Editing a minibinder against a bacterial nucleoside diphosphate kinase

The surface this binder covers on a bacterial nucleoside diphosphate kinase runs along a largely hydrophobic helix near the C-terminus and out onto the tail. Short strands and loops flank one side, and a polar, arginine-rich patch flanks the other. The binder, 64 residues long, lays two helices across it.

The target sequence is: MQEYAKVTFNPDLEQTLVLIKPDALKLSLTGYILSQFSEFHTQLRFAGMKVVHVTRQLAETHYAEHRGRPYFPMLIDYIMGRIHYKDLPRRRRVIAIVYCGPNAVRRIREIAGPTNPHEAREQRPGSIRALGTVVPILDAEGRIIGERYDNLVHASDSPEAAEREIKLWFKPNDIMPFMRIFPITVCERLYYLRGNQIQNNYEPGSICLLAPGDIAWESDLKLLEAIQKGEEPPEKVWIVAAKYLINEATQPLEE

The starting binder is: MVEKTKKKLDRYLSRIEQFRAIVLAVIAKGNRDRELMSTLDSAEEIEQVLIEQFDEKYGPEARQ

Structure prediction before any mutation:
Amino acid sequence: MQEYAKVTFNPDLEQTLVLIKPDALKLSLTGYILSQFSEFHTQLRFAGMKVVHVTRQLAETHYAEHRGRPYFPMLIDYIMGRIHYKDLPRRRRVIAIVYCGPNAVRRIREIAGPTNPHEAREQRPGSIRALGTVVPILDAEGRIIGERYDNLVHASDSPEAAEREIKLWFKPNDIMPFMRIFPITVCERLYYLRGNQIQNNYEPGSICLLAPGDIAWESDLKLLEAIQKGEEPPEKVWIVAAKYLINEATQPLEE
Amino acid sequence: MVEKTKKKLDRYLSRIEQFRAIVLAVIAKGNRDRELMSTLDSAEEIEQVLIEQFDEKYGPEARQ
């Protein structure tokens, strides 16, 4: 067996985010979906995996580019599990998975298939989304005003999107150290949140976000420091604060 | 086991309460940013999820 210190991470390896969405969980398709991404057939490996109760903040941040669109509230309700588990709030969850390997973004998207389940059945009948459903959206008068794609999975659409999404859904410690491909920082100072501002010293009314020895994405710490310097809008602090304070608590209480 | 899990619950609830206080103070100054309001909603939701998760396994009396 090689010494573990000699196993180095290939910085050119690509990662992508997969979400197994609430419709897939309701239909008991988790095993089928995981089998489609098996390492033997894809050469992709798990880098991280977690079951997530999706908060509104996480959902709206994930889908931020859709904000303002008429379908946005429905998209948020869908990923939060409020549609498929409307009366079962304890079952509202998503499985978030980071896959790592050559061309991970493209390979996962090809297996997932077209976003529209009708197109998936026609163009890629063996794809995951070929099992999905196009659901009409009705107004109060019963008229069809749009469609919802219950398409089972989310897959990052580009390497740039994958990096943003992985850093949103996962902290560095959610990914095995040897499989991390995005820059991390081991914190050397204290970062306190007070109001919407960042301080390096405790004051009454502040809460510690990060402390010496904590591991964070380098981009998150750079953002906190940019806010501190007035180089970024202070309202951006909430995405980082949620990630390191609130979203940590979405894990099971049992150890 | 229940005492260890209760300590973890109490720690999370305390941090969430402190965070909510910070968010509410910013709202009181007139900042009603969409991200801020969504973050407040999320903090309140997580608080409820944690309590329900604990109570389902151990019963609400175990929280005292």

Every structure and outcome here is computed, and none has been confirmed by experiment.

What does Asn31Glu do to recognition of the target? Predicted recognition improves. In the loop between the binder's helices, Asn31 only grazes target Asn196, whereas the longer glutamate hydrogen bonds to it. Nearby, binder Asp33 trades its contact with target Glu235 for a salt bridge to Lys236, a better match of charges. We keep the edit.

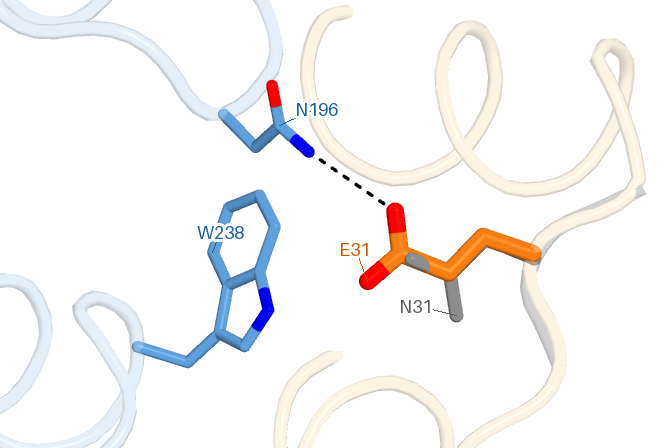
Asn31Glu beside target Asn196 and Trp238, with the old side chain gray, the new one orange and target residues blue. Only one of the repeated predictions is pictured each time, with dashes for its possible hydrogen bonds; the text counts only contacts that most of the models share.

Is binding preserved with Arg34Pro + Val49Met + Lys57Arg? It is predicted to be preserved and improved. At the start of the binder's second helix, Arg34 pairs with target Glu60 but lies against the similarly positive Arg67. Proline gives up the salt bridge and touches Arg67 without repulsion, which may help. Binder Met49 keeps the contact with target His53, and Arg57 the salt bridge to target Glu254. We cannot apportion the credit, and all three go forward.

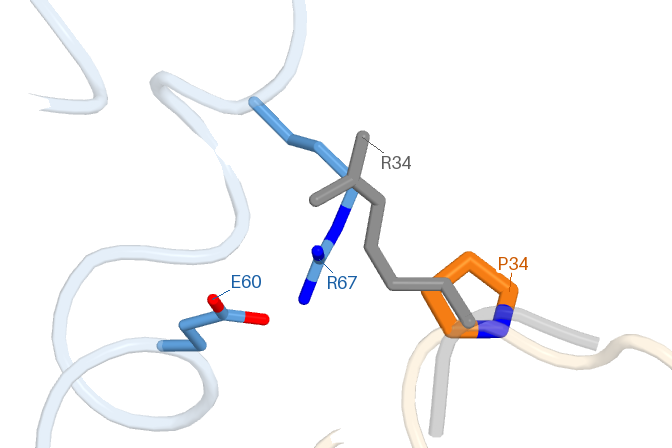
Arg34Pro with target Glu60 and Arg67.

Does Leu9Ile + Ala43Gly + Leu50Phe + Glu56Gln lose or gain affinity relative to the running best? It loses a great deal of predicted affinity and has no reliable bound arrangement. Beforehand, both leucines rest on target Leu253, Ala43 grazes target Ile246, and Glu56 pairs with target Arg90. Reshaped packing, a helix-loosening glycine or the missing charge could each be responsible. We discard the set.

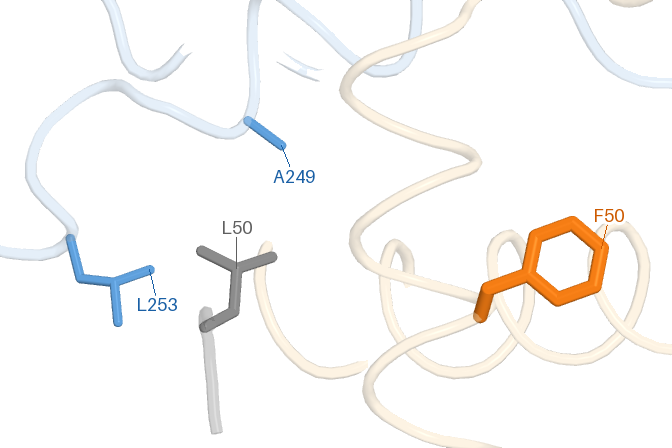
Leu50Phe laid onto the earlier pose, with target Ala249 and Leu253.

Can you tell me whether Leu9Gln compromises binding? Yes, predicted binding is severely compromised, and the binder cannot be placed with confidence. Leu9, on its first helix, normally meets target Leu253, and a polar amide probably suits that greasy contact poorly. Leucine stays.

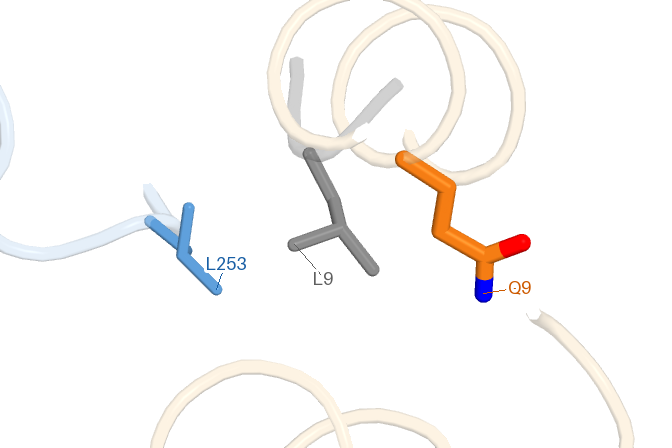
Leu9Gln laid onto the earlier pose, with target Leu253.

What is your verdict on Thr5Val: tighter, looser or the same? About the same, as modelled. Near the binder's N-terminus, the similarly sized valine still touches target Leu253 and exchanges Glu254 for Glu255. Some polar contacts disappear elsewhere at no evident net cost. The running best keeps threonine.

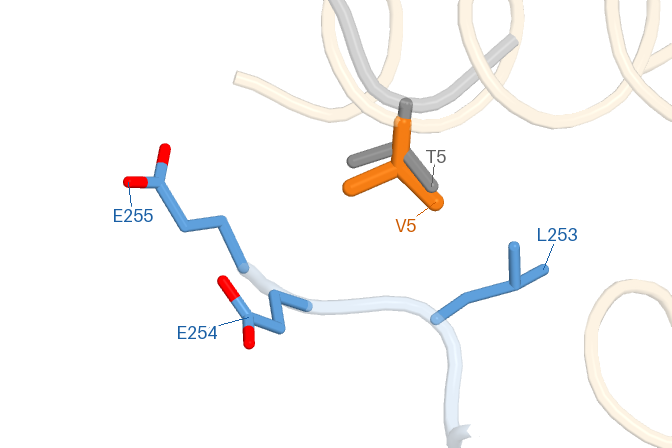
Thr5Val with target Leu253, Glu254 and Glu255.

How does Thr5Ser + Asp33Lys + Met49Gly affect recognition? Predicted recognition suffers badly, leaving no dependable pose. Lysine puts a positive charge where binder Asp33 pairs with target Lys236, glycine removes the side chain lying on target His53, and serine trims the one meeting the target's tail. The first two seem likelier culprits, but neither is isolated. We keep none.

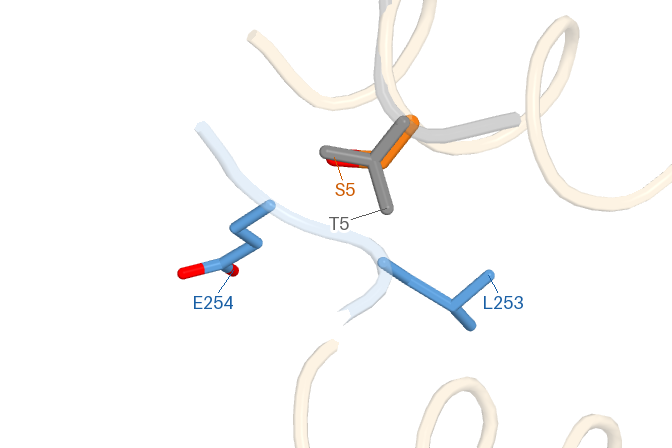
Thr5Ser laid onto the earlier pose, with target Leu253 and Glu254.

Is binding preserved with Leu50Ile + Glu56Lys + Arg57Lys? No, it is predicted to fall sharply. Late in the binder's second helix, Ile50 only brushes target Leu253, where leucine sits firmly. Lys57 retains the salt bridge to target Glu254, but Lys56 now confronts target Arg90 with a like charge. Repulsion and looser packing plausibly contribute, and the running best stands.

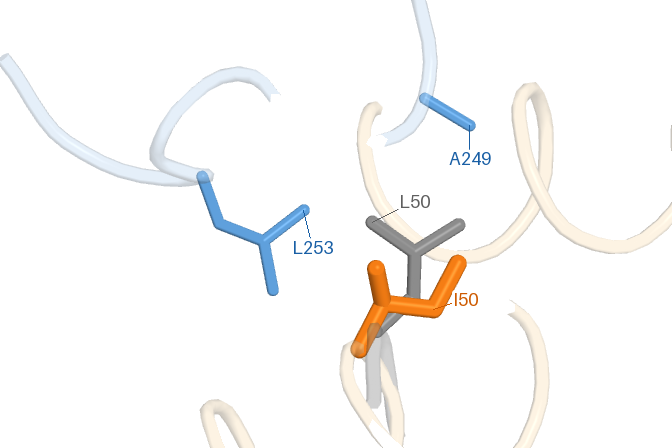
Leu50Ile with target Ala249 and Leu253.

Would you expect Glu35Asp + Met49Val + Glu52Tyr + Gln53Leu to lose or gain affinity? Computed affinity drops steeply. In the running best, these second-helix residues meet, in order, target Lys236 and Ile239, His53, Arg90 (faintly), and Leu253. Shorter side chains at 35 and 49 might fail to reach, but without a trustworthy pose the cause stays open. All four are dropped.

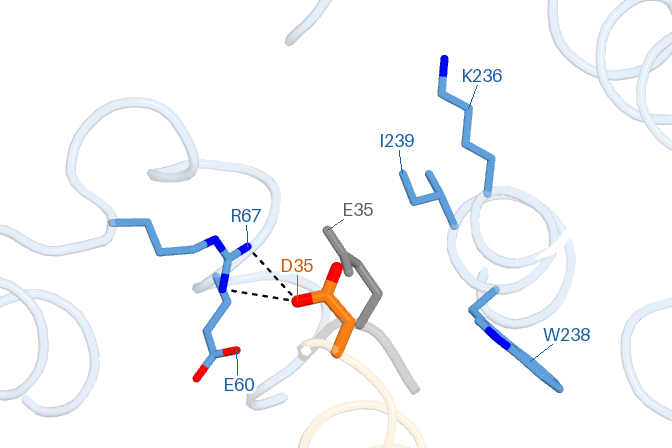
Glu35Asp with target residues including Lys236, Trp238 and Ile239.

Does Gln53Glu compromise binding? It doesn't; it strengthens predicted binding. Binder Gln53 hydrogen bonds to the backbone of target Leu253, while glutamate hardly reaches that residue. Elsewhere, binder Tyr12 and Ile16 gain contacts with target Glu248 and Ile246, and binder Leu50 loses its contact with Leu253. This mixed exchange does not clearly explain the gain. We carry Glu53 forward.

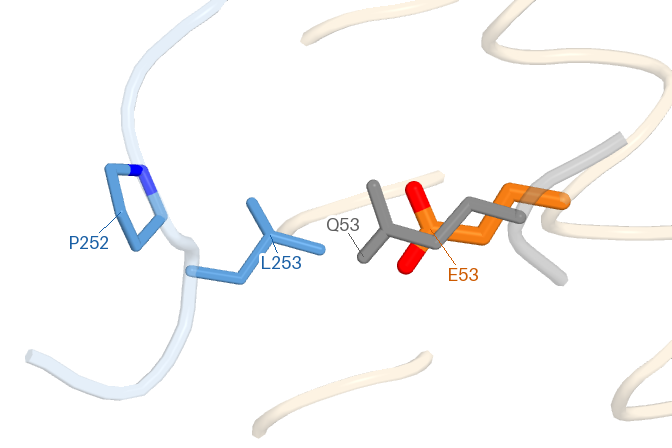
Gln53Glu with target Pro252 and Leu253.

Is Arg20Lys + Ala21Pro + Met37Leu + Tyr58Phe tighter, looser or the same? Tighter, by prediction. None of these positions, spread over both binder helices, touches the target steadily before or after, and proline usually disrupts a helix. Binder Phe19 gains contact with target Ile207, and Glu35 with target Trp238, so the benefit may be indirect. The four are kept together.

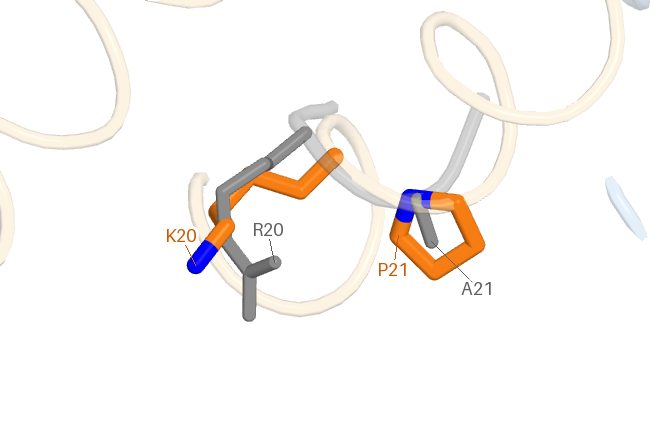
Arg20Lys and Ala21Pro, with no target residue close enough to draw.

What happens to recognition with Glu56Pro? It suffers greatly in the prediction, and no convincing pose emerges. The edit removes the charge that pairs with target Arg90 and may also distort the binder's second helix. Every replacement tried at 56 removes that acid and belongs to a much poorer design, suggesting the salt bridge matters. Glutamate stays.

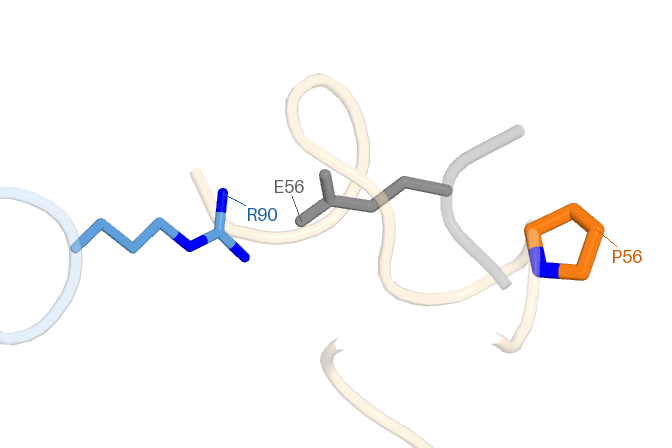
Glu56Pro laid onto the earlier pose, with target Arg90.

Does binding hold with Pro34Ala + Glu35Met + Ile46Thr? No, modelled binding is much reduced. Beforehand, Pro34 touches target Arg67, Glu35 meets target Lys236, Trp238 and Ile239, and Ile46 sits against target Thr55 and Ile246. Afterwards the binder shifts, and none of the replacements holds a steady contact. Losing either the acid or the hydrophobic bulk could explain this. We drop all three.

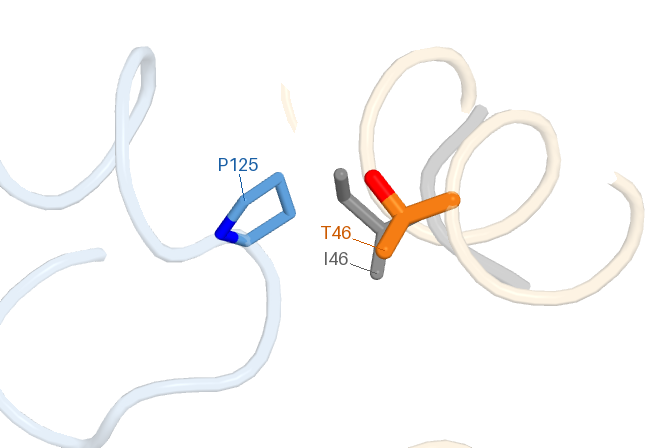
Ile46Thr with target Pro125, the earlier binder laid onto the new pose.

Does Ala43Leu lose or gain affinity against the running best? It gains predicted affinity. From the middle of the binder's second helix, alanine scarcely reaches target Ile246, while leucine settles against it, probably filling spare hydrophobic space. Binder Ile16 leaves Ile246, but Gln18 now touches target Ile207 and Thr39 hydrogen bonds to target Gln57. We keep Leu43.

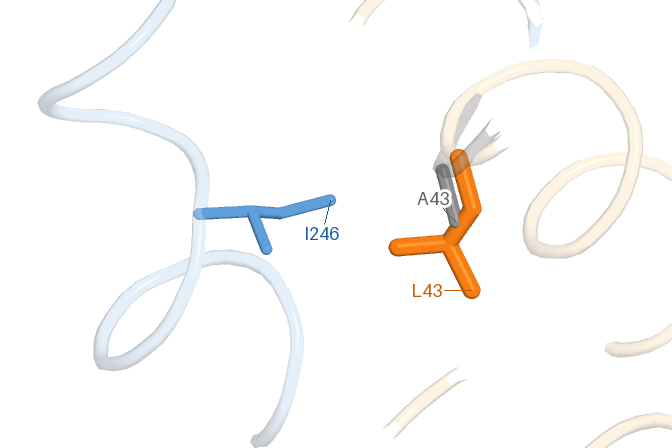
Ala43Leu with target Ile246.

Would Val26Ile + Thr39Trp + Glu45Ser + Met49Asn compromise binding? Yes, heavily, according to a prediction that cannot settle on a pose. Binder Val26 ordinarily fits against target Gly195 and Trp238, Thr39 bonds to target Gln57, and Glu45 and Met49 share target His53. Crowding at the first two sites or weaker contact with the histidine could be to blame. None is kept.

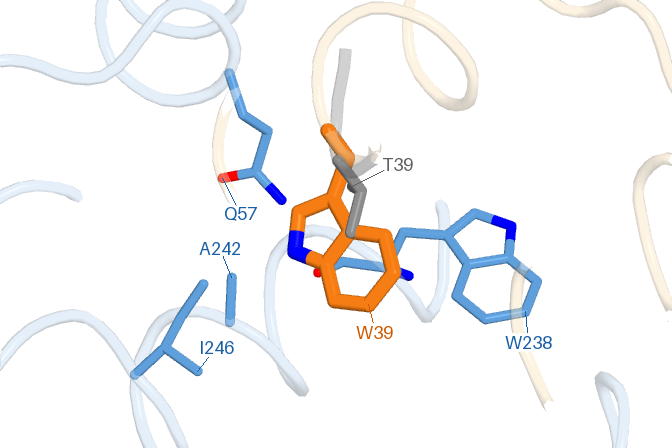
Thr39Trp laid onto the earlier pose, with target Gln57, Trp238, Ala242 and Ile246.

What is your verdict on Phe19His + Ile46Val + Arg57Leu: tighter, looser or the same? Far looser, as computed, with no secure placement. Binder Phe19 nestles among target Leu193, Trp238, Ala241 and Leu245, a hydrophobic setting that probably disfavors histidine. Yet valine also shortens the side chain meeting target Ile246, and leucine removes a salt bridge, now to target Glu255, so we cannot single one out. The running best is unchanged.

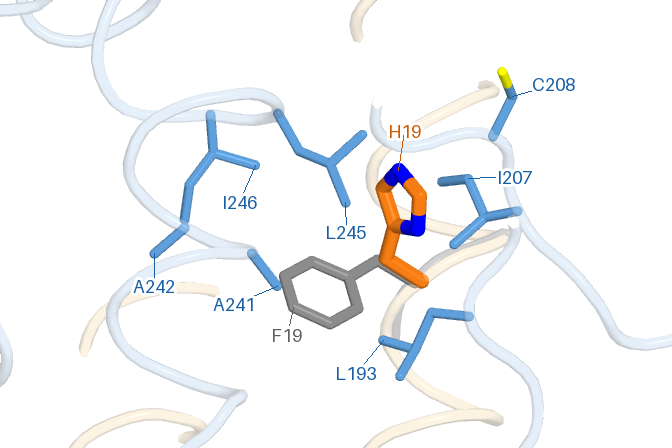
Phe19His laid onto the earlier pose, with target residues including Leu193, Ala241 and Leu245.

The overall best is therefore the design that adds Ala43Leu, predicted to bind far better than the start. In full it carries Arg20Lys + Ala21Pro + Asn31Glu + Arg34Pro + Met37Leu + Ala43Leu + Val49Met + Gln53Glu + Lys57Arg + Tyr58Phe.

Its sequence is: MVEKTKKKLDRYLSRIEQFKPIVLAVIAKGERDPELLSTLDSLEEIEQMLIEEFDERFGPEARQ

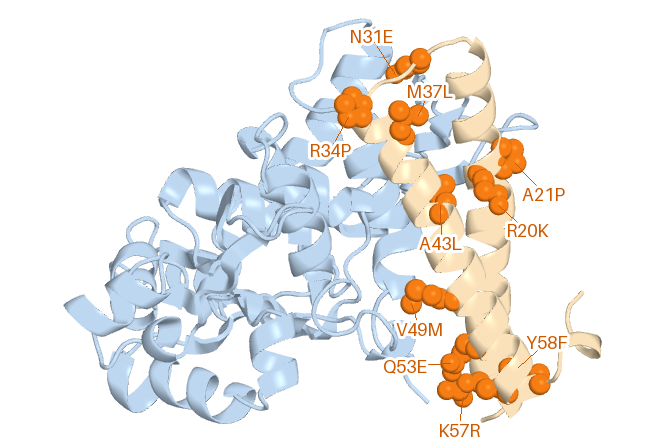
The final complex, with the target pale blue, the binder pale orange and side chains that differ from the start as orange spheres.

So what does this target want? The predictions favor a hydrophobic center, with binder Phe19, Ile22, Val23, Val26 and Leu36 covering the area around target Leu193 and Trp238. Binder Leu43 and Ile46 extend that center over target Ile246, and binder Leu9 and Tyr12 over target Leu253. Single edits support the leucines at 9 and 43, while the rest rely on contacts or grouped edits.

Around the rim, the predictions favor complementary partners: binder Glu31 for target Asn196, acids at 33, 41 and 56 for target Lys236, Arg56 and Arg90, binder Glu45 and Met49 for target His53, and a positive residue at 57 for the acidic tail. They argue against glutamine at 9 and proline at 56 and, less certainly, against polar or smaller side chains at 19 and 46 and positive charges facing the target's lysine and arginines.